# Designing a minibinder against a phage head morphogenesis domain-containing protein

Our target is a phage head morphogenesis domain-containing protein from *Mycolicibacterium sphagni*.

Target sequence: MVYAAVFRREQTREDGALAIAGLINRSNAEGVGLADVFVARQLEELSGQPVPSVGLLPVDDSERLLKAAHTVLDDPDPTSRLERLAGNEPLETAQQAVSEALVRQQRRIERRTGKYVGWVRQMNANACQRCVNWAQDGRVWPANYRMPTHKGCNCVERIVISEKRPKPVRQKGKQNERTD

Starting minibinder: NIKEKIKKENKEIKAKVKEAKKELKKAEKEVKKSGDDDDKDEKEAALIFSYIKYLKIIYEYFKIYVLAKLFFS

Here is the predicted structure of the unmutated complex.
Amino acid sequence: MVYAAVFRREQTREDGALAIAGLINRSNAEGVGLADVFVARQLEELSGQPVPSVGLLPVDDSERLLKAAHTVLDDPDPTSRLERLAGNEPLETAQQAVSEALVRQQRRIERRTGKYVGWVRQMNANACQRCVNWAQDGRVWPANYRMPTHKGCNCVERIVISEKRPKPVRQKGKQNERTD
Amino acid sequence: NIKEKIKKENKEIKAKVKEAKKELKKAEKEVKKSGDDDDKDEKEAALIFSYIKYLKIIYEYFKIYVLAKLFFS
């Protein structure tokens, strides 16, 4: 009696963890596709010419996500843990996919036009001084450089096409260079 | 008009997230209330289904949020 009840509960939790992980993995794959199309549409609007998506392939993260799902179910506050997981995964996945798409689209745009794909930091009206400093007065950043963020940051990468190659960012160097 | 449609959808999904969280908290109370009694397995299964339902709804919210962030700010 007790052993059967414990076994059923363990099986239900395993099935639950698998369902959670599968849902997030499939949702991340959808996010990759949306990011790919979004980048292509932005570049098409900016260039005035057709830009097909690059055909990004989603990563199968099922093992990592299953471990994370078990951590959620075992947490003293599973609801709070689930919210953090659900919030972090789609945002991180979308940002990574945008970056990869930009790098791959950059090669196509450069060959066709001789111009360069980059981004500027788009801030809201209430951006903190750190984000203002990171923007370096509207500097155009290279496509292969991810925008620095902090807790509570609402900035986004605004895609641009530039006549000049964006200045490379030093390896392990500061993201903000002096502009004076 | 696309901005108004996204704004309306964002408001609607926020309401769904709020209601789903209430349902999840209710399911958590039911498991806590049952303690170690005989219906704990059933309450635990209901709680796990509530987590999955909540996740589906908040993931739709974050997809709308991500799209809005990519398009409008």
């Amino acid at each position: 009696m007790v052993y059967a009840a414990v076994f059923r509960r363990e099986q239900t939790r395993e099935d639950g963890a698998l369902a959670i992980a599968g849902l997030i993995n499939r949702s991340n794959a959808e996010g990759v596709g949306l990011a790919d199309v979004f980048v292509a549409r932005q570049l098409e609007e900016l260039s005035g010419q057709p830009v097909p998506s690059v055909g990004l392939l989603p990563v199968d993260d099922s093992e990592r996500l299953l471990k994370a799902a078990h951590t959620v179910l075992d947490d003293p506050d599973p609801t709070s843990r689930l919210e953090r997981l659900a919030g972090n995964e789609p945002l991180e996945t979308a940002q990574q996919a945008v970056s990869e798409a930009l790098v791959r689209q950059q090669r196509r745009i450069e060959r066709r036009t001789g111009k360069y794909v980059g981004w500027v930091r788009q801030m809201n009206a209430n951006a903190c001084q750190r984000c203002v400093n990171w923007a370096q007065d509207g500097r155009v950043w290279p496509a292969n450089y991810r925008m620095p963020t902090h807790k509570g940051c609402n900035c986004v990468e605004r895609i641009v096409i530039s006549e000049k190659r964006p200045k490379p960012v030093r390896q392990k160097g500061k993201q903000n260079e002096r502009t004076d | 008009n696309i901005k108004e449609k996204i704004k309306k959808e964002n408001k609607e999904i926020k309401a769904k997230v709020k209601e789903a969280k209430k349902e999840l908290k209710k399911a958590e109370k039911e498991v806590k209330k049952s303690g170690d009694d005989d219906d704990k397995d059933e309450k635990e299964a209901a709680l796990i289904f509530s987590y999955i339902k909540y996740l589906k709804i908040i993931y739709e919210y974050f997809k709308i949020y991500v799209l809005a962030k990519l398009f409008f700010s």

Every structure we discuss is modeled, and every effect on binding is an estimate that no experiment has tested.

## 1. Glu28Asn and Lys40Glu

Against the target, Glu28Asn with Lys40Glu makes for a worse predicted binder than the starting design, which remains our reference. Glu28, on the binder's first helix, hydrogen-bonds to target Thr79, while Lys40, on the second helix, only grazes target Arg9.

The variant cannot be placed reliably on the target, so we have no new contacts to read. Perhaps the shorter asparagine cannot reach Thr79, but either mutation could be responsible.

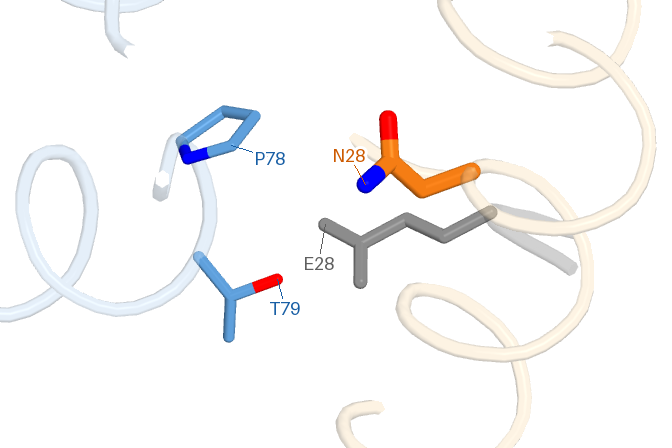
Glu28Asn beside target Pro78 and Thr79, with the old side chain in gray, the new one in orange and target residues in blue. The close-ups each come from a single predicted structure, whose polar contacts are dashed; the description keeps to bonds found in a majority of the models.

## 2. Tyr51Phe and Phe62Leu

Following Tyr51Phe and Phe62Leu, predicted binding is reduced, and we keep the reference. On the binder's second helix, Tyr51 rests against target Leu73, Pro78 and Leu82, and Phe62 covers target Ala86, Gly87 and Pro90.

One mutation removes a hydroxyl and the other an aromatic ring. With no trustworthy model of the new complex, we cannot tell which loss matters.

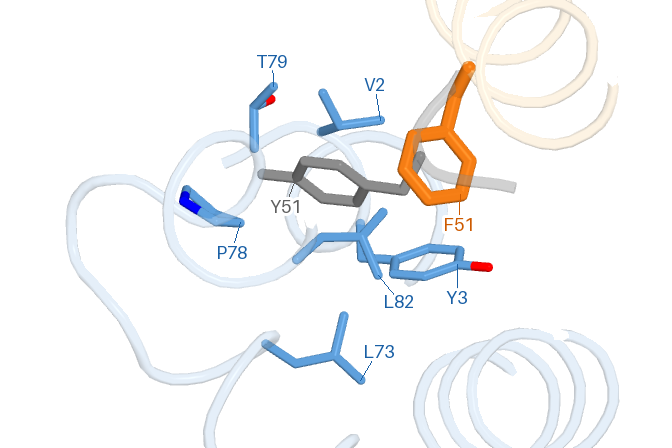
Tyr51Phe with nearby target residues, including Leu73, Pro78, Thr79 and Leu82.

## 3. Ile48Ala and Leu55Met

We next examine Ile48Ala with Leu55Met, and the result is a predicted loss, so the reference stands. Binder Ile48 lies against target Thr12 and Arg13. Two turns along, Leu55 sits in a hydrophobic patch formed by target Ile20, Leu23, Ile24, Leu82 and Ala86.

Alanine removes bulk, and methionine replaces a branched side chain with a flexible one. Either could loosen the fit, though the variant's placement is too uncertain to show it.

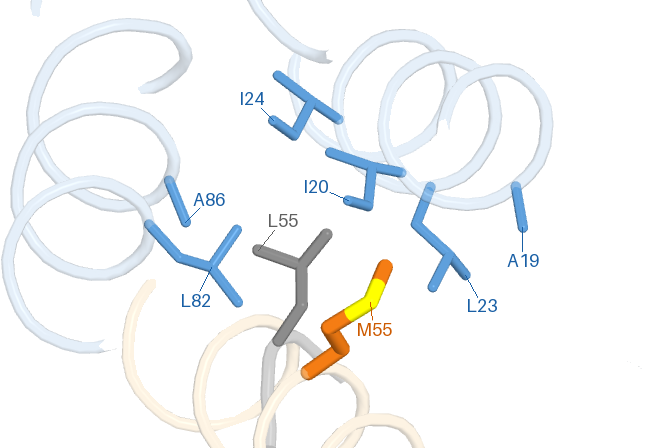
Leu55Met among target Ala19, Ile20, Leu23, Ile24, Leu82 and Ala86.

## 4. Glu44Tyr and Ile58Val

Here Glu44Tyr with Ile58Val raises predicted binding, giving us a new reference. Binder Glu44 touches target Arg9 and forms a salt bridge with Arg13. Tyrosine gives up that bridge and lies against target Thr12 and Arg13. Binder Ile58 contacts target Glu83 and Ala86, whereas the smaller valine only brushes Ala86.

Nearby, binder Ile48 now reaches target Leu73, and binder Tyr54 reaches target Leu82. An aromatic ring is a good partner for arginine, so better packing may outweigh the lost bridge, but the gain belongs to the pair.

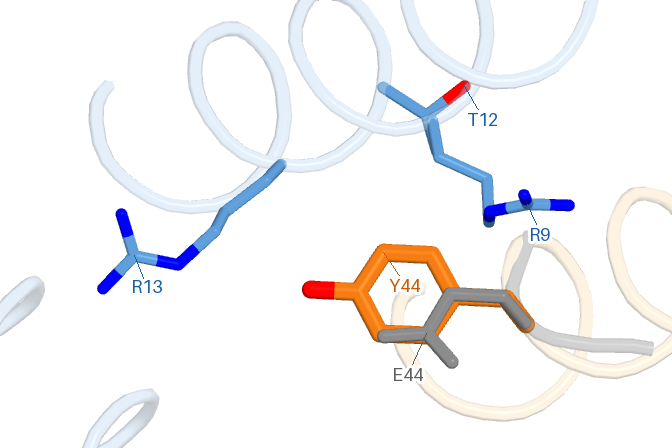
Glu44Tyr beside target Arg9, Thr12 and Arg13.

## 5. Asp41Arg

Asp41Arg makes for a far worse predicted binder, and we leave it behind. Early in the binder's second helix, Asp41 forms salt bridges with target Arg8 and Arg9. The variant finds no dependable binding arrangement. Putting a long, positive side chain beside those arginines plausibly brings both repulsion and crowding.

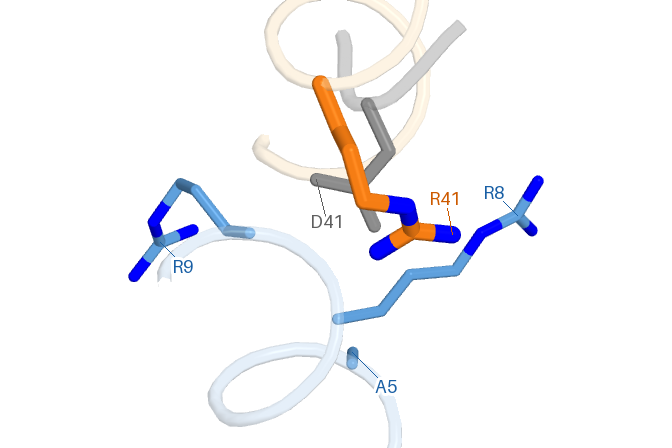
Asp41Arg beside target Ala5, Arg8 and Arg9.

## 6. Lys56Leu and Leu70Tyr

Following Lys56Leu and Leu70Tyr, computed binding is essentially unaltered, and the reference stays. Both binder positions keep their partners: 56 lies against target Leu23, and 70 against target Phe38. Leucine can presumably stand in for lysine's hydrocarbon stem, and a tyrosine ring for leucine.

Elsewhere, binder Lys25 gains a salt bridge to target Asp77 and contact with Thr79, while binder Tyr54 loses its hydrogen bond to target Glu83. These shifts may cancel.

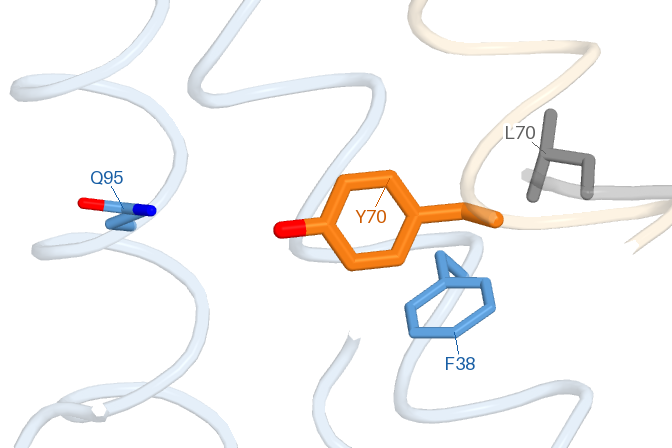
Leu70Tyr near target Phe38 and Gln95, with the old binder superimposed on the new pose.

## 7. Asp41Ala

When we examine Asp41Ala, the result is a predicted gain, and this variant becomes the reference. The salt bridges to target Arg8 and Arg9 disappear, leaving alanine in faint contact with those residues and Ala5. Binder Tyr54 also loses its hydrogen bond to target Glu83.

The contacts alone do not explain the gain. Alanine favors helices, and exposed salt bridges often contribute little, so a small neutral residue may simply sit more comfortably here than aspartate or arginine.

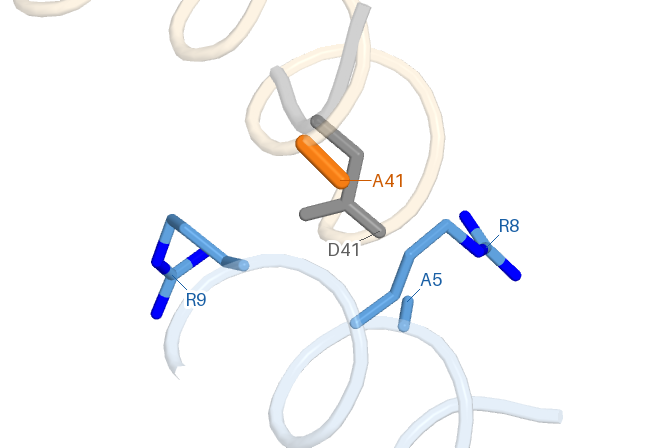
Asp41Ala beside target Ala5, Arg8 and Arg9.

## 8. Phe71Asn

Here Phe71Asn sharply lowers predicted binding, so we keep the reference. Near the binder's C-terminus, Phe71 rests against target Phe38. With a small polar amide in place of the ring, the complex can no longer be modeled with confidence. We can infer that this hydrophobic contact matters, even so close to the end of the helix.

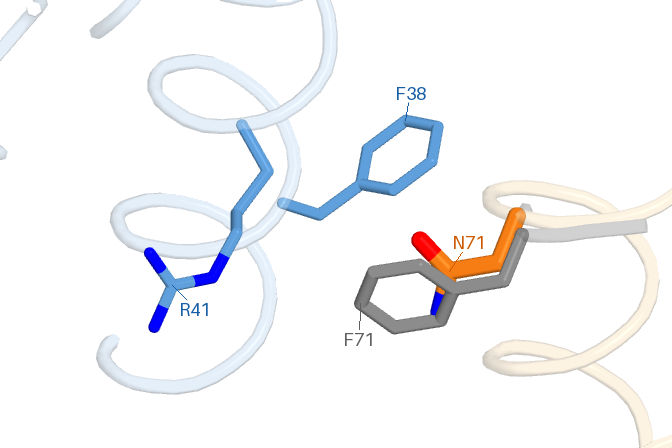
Phe71Asn near target Phe38 and Arg41.

## 9. Tyr59Leu

Against the target, Tyr59Leu makes for a better predicted binder, and we carry it forward. Midway along the binder's second helix, Tyr59 contacts target Ile24, Ser27 and Pro90. Leucine keeps Ile24 and Ser27, leaves Pro90, and picks up Leu23 and Ala86. A compact aliphatic side chain seems to suit this largely nonpolar surface.

Its neighbors adjust too. Binder Tyr54 recovers its hydrogen bond to target Glu83 but leaves Leu82, and binder Phe62 shifts from target Pro90 to Ala86 and Gly87. Binder Glu28 also moves clear of the like-charged target Asp77.

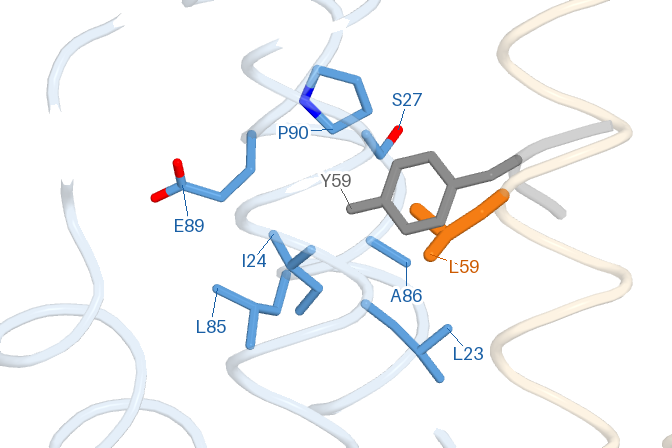
Tyr59Leu among target residues including Leu23, Ile24, Ser27, Ala86 and Pro90.

## 10. Lys69Arg

Following Lys69Arg, predicted binding is about the same, and the reference keeps its lysine. Binder Lys69 just skims Val156 on a target strand, and arginine skims target Cys155 and Val156. The charge is preserved and the contact stays marginal, which probably explains why so little changes.

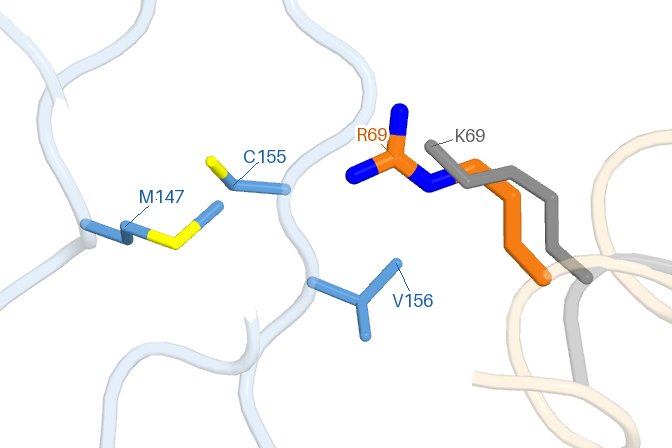
Lys69Arg near target Met147, Cys155 and Val156.

## 11. Leu24Ser

We turn to Leu24Ser, and the result is a predicted gain that makes it the reference. On the binder's first helix, Leu24 leans on target Thr79. Serine keeps that contact and adds a hydrogen bond, so a small polar partner appears to suit this threonine.

Binder Glu28 gains a hydrogen bond to the backbone of target Thr79, although it again approaches Asp77. Farther away, binder Lys40 meets target Arg9, and binder Phe62 loses target Ala86.

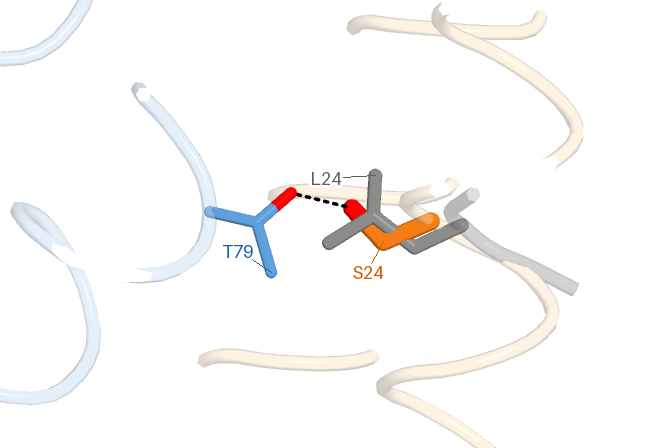
Leu24Ser beside target Thr79.

## 12. Ser24Asn and Lys25Arg

Here Ser24Asn with Lys25Arg keeps predicted binding roughly steady, and neither is retained. Asparagine still hydrogen-bonds to target Thr79 but loses serine's snug contact. Arginine preserves lysine's salt bridge to target Asp77 and its contact with Thr79, and adds a hydrogen bond to Ser80.

Meanwhile, target Thr79 loses its backbone hydrogen bond with binder Glu28 and its contact with binder Tyr51. The new bond may merely offset these losses.

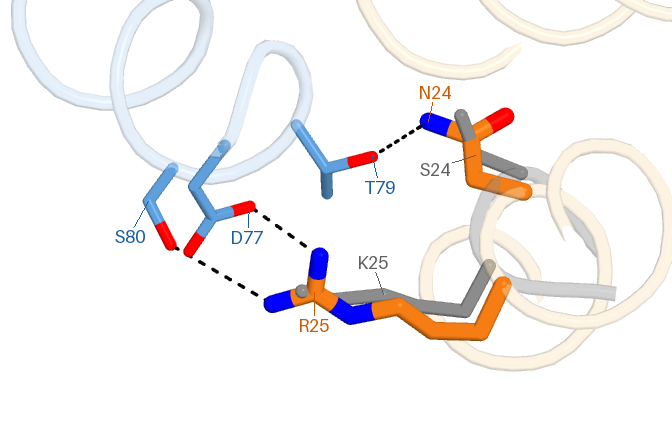
Lys25Arg and Ser24Asn beside target Asp77, Thr79 and Ser80.

## 13. Glu28Asp

Glu28Asp makes for a far worse predicted binder, so the reference holds. Binder Glu28 hydrogen-bonds to both the side chain and the backbone of target Thr79. Aspartate has the same charge but is one methylene shorter, and it makes no lasting contact with the target.

Binder Tyr51 also loses target Thr79 and Leu82, and binder Lys40 loses target Arg9. Reach seems crucial here, which would also fit the earlier asparagine variant.

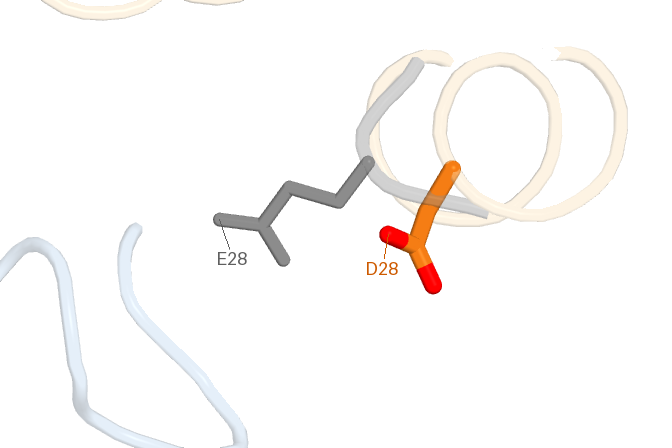
Glu28Asp, with the old binder superimposed on the new pose and no target residue near enough to draw.

## 14. Asp38Glu and Phe49Glu

Following Asp38Glu and Phe49Glu, predicted binding is enhanced, and both enter the reference. On the binder's second helix, position 38 forms a salt bridge with target Arg8 before and after, while position 49 has no persistent target partner in either form. Binder Ala41 loses contact with target Arg9.

These contacts offer no clear explanation. A longer acid might meet Arg8 more comfortably, or added negative charge might complement the target's arginines, but we cannot separate the two.

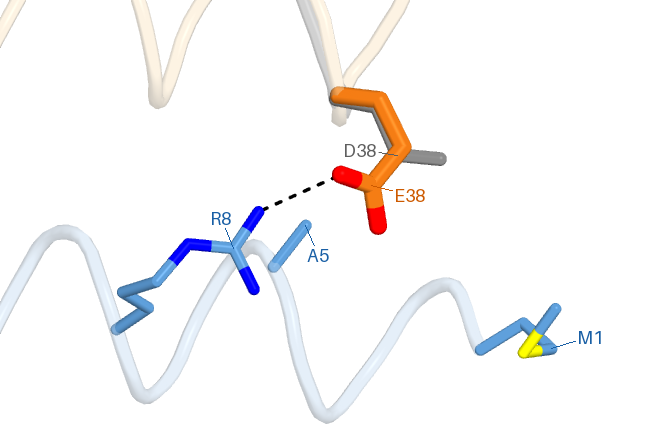
Asp38Glu near target Met1, Ala5 and Arg8.

## 15. Tyr51Glu and Phe62Tyr

For Tyr51Glu with Phe62Tyr, the predicted result is parity with the reference, which we keep. Binder Tyr51 contacts target Leu73, Pro78, Thr79 and Leu82. Glutamate retains Thr79 and Leu82 and hydrogen-bonds to Thr79, perhaps compensating for the lost ring. At binder position 62, either aromatic residue lies against target Gly87.

On the first helix, Lys25 gains a hydrogen bond to target Ser80, Glu28 meets target Pro78, and Lys21 loses target Thr79.

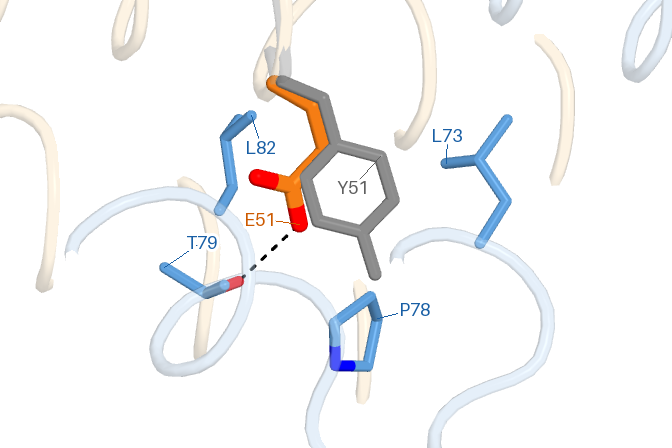
Tyr51Glu among target Leu73, Pro78, Thr79 and Leu82.

## 16. Ala41Tyr

Here Ala41Tyr lowers predicted binding, and alanine stays. Binder Ala41 sits against target Ala5. Tyrosine instead reaches target Arg8 and Arg9 and hydrogen-bonds to Thr12, while binder Lys40 trades its packing against target Arg9 for a close approach of like charges.

So a richer set of contacts need not help. Together with the arginine variant, this suggests that position 41 tolerates bulk poorly.

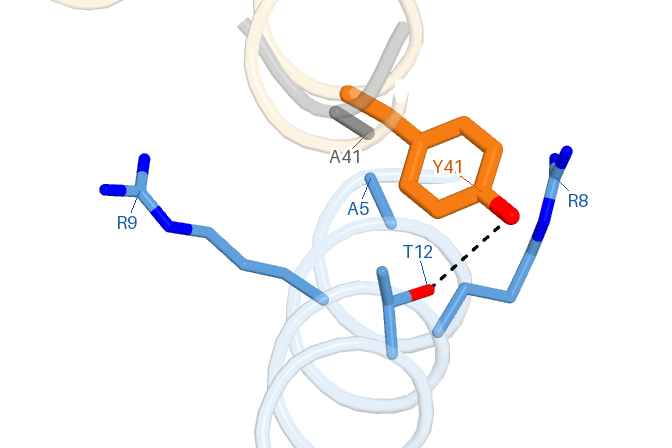
Ala41Tyr beside target Ala5, Arg8, Arg9 and Thr12.

## 17. Phe62Thr and Val66Ile

Against the target, Phe62Thr with Val66Ile makes for a better predicted binder, and we adopt both. Binder Phe62 contacts target Gly87. Threonine keeps that contact, adds Pro90 and hydrogen-bonds to the backbone of Ala86. One turn along, binder Val66 touches target Leu91, and the larger isoleucine extends this to Pro90 and Ala94.

Binder Val58 also gains target Glu83, and binder Tyr65 gains target Leu91. Shrinking one side chain while enlarging its neighbor may seat the helix better, though neither mutation is tested alone.

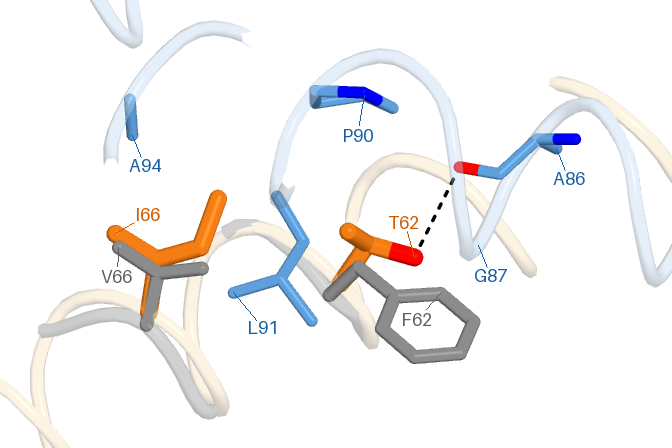
Phe62Thr and Val66Ile along target Ala86, Gly87, Pro90, Leu91 and Ala94.

## What this target wants from a binder

That last variant is our best overall, with a confidently modeled interface and far better predicted binding than the start. It carries Leu24Ser, Asp38Glu, Asp41Ala, Glu44Tyr, Phe49Glu, Ile58Val, Tyr59Leu, Phe62Thr and Val66Ile.

Final minibinder: NIKEKIKKENKEIKAKVKEAKKESKKAEKEVKKSGDDEDKAEKYAALIESYIKYLKIVLEYTKIYILAKLFFS

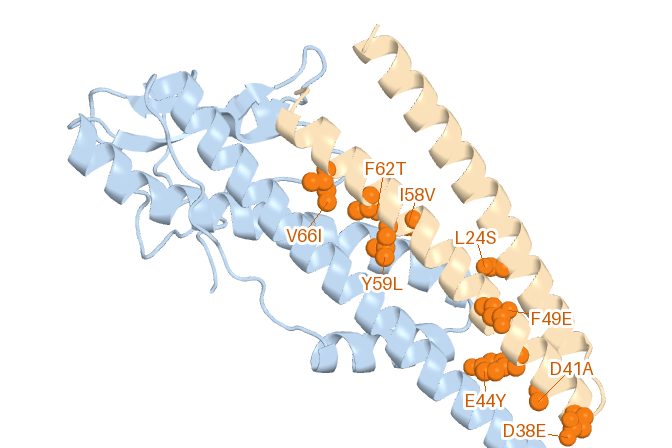
The whole final complex, with the target in pale blue, the binder in pale orange and side chains that differ from the start as orange spheres.

The predictions favor a largely hydrophobic stripe along the binder's second helix. At its center, Leu55 and Leu59 meet target Leu23 and Ile24, with binder Ile48 farther back along the same face. At its far end, Phe71 meets target Phe38. Binder Tyr44 with Val58, Thr62 with Ile66, and Glu38 with Glu49 are also favored, although only as pairs.

On the first helix, the predictions favor hydrogen-bonding partners for target Thr79: a small polar residue at 24 and the full reach of glutamate at 28. Binder positions 56, 69 and 70 appear more forgiving of the substitutions tried.

They also tell us what to avoid: shortening binder Glu28, replacing Phe71 with a small polar residue, or putting a bulky side chain at 41, where alanine does best beside the target's arginines.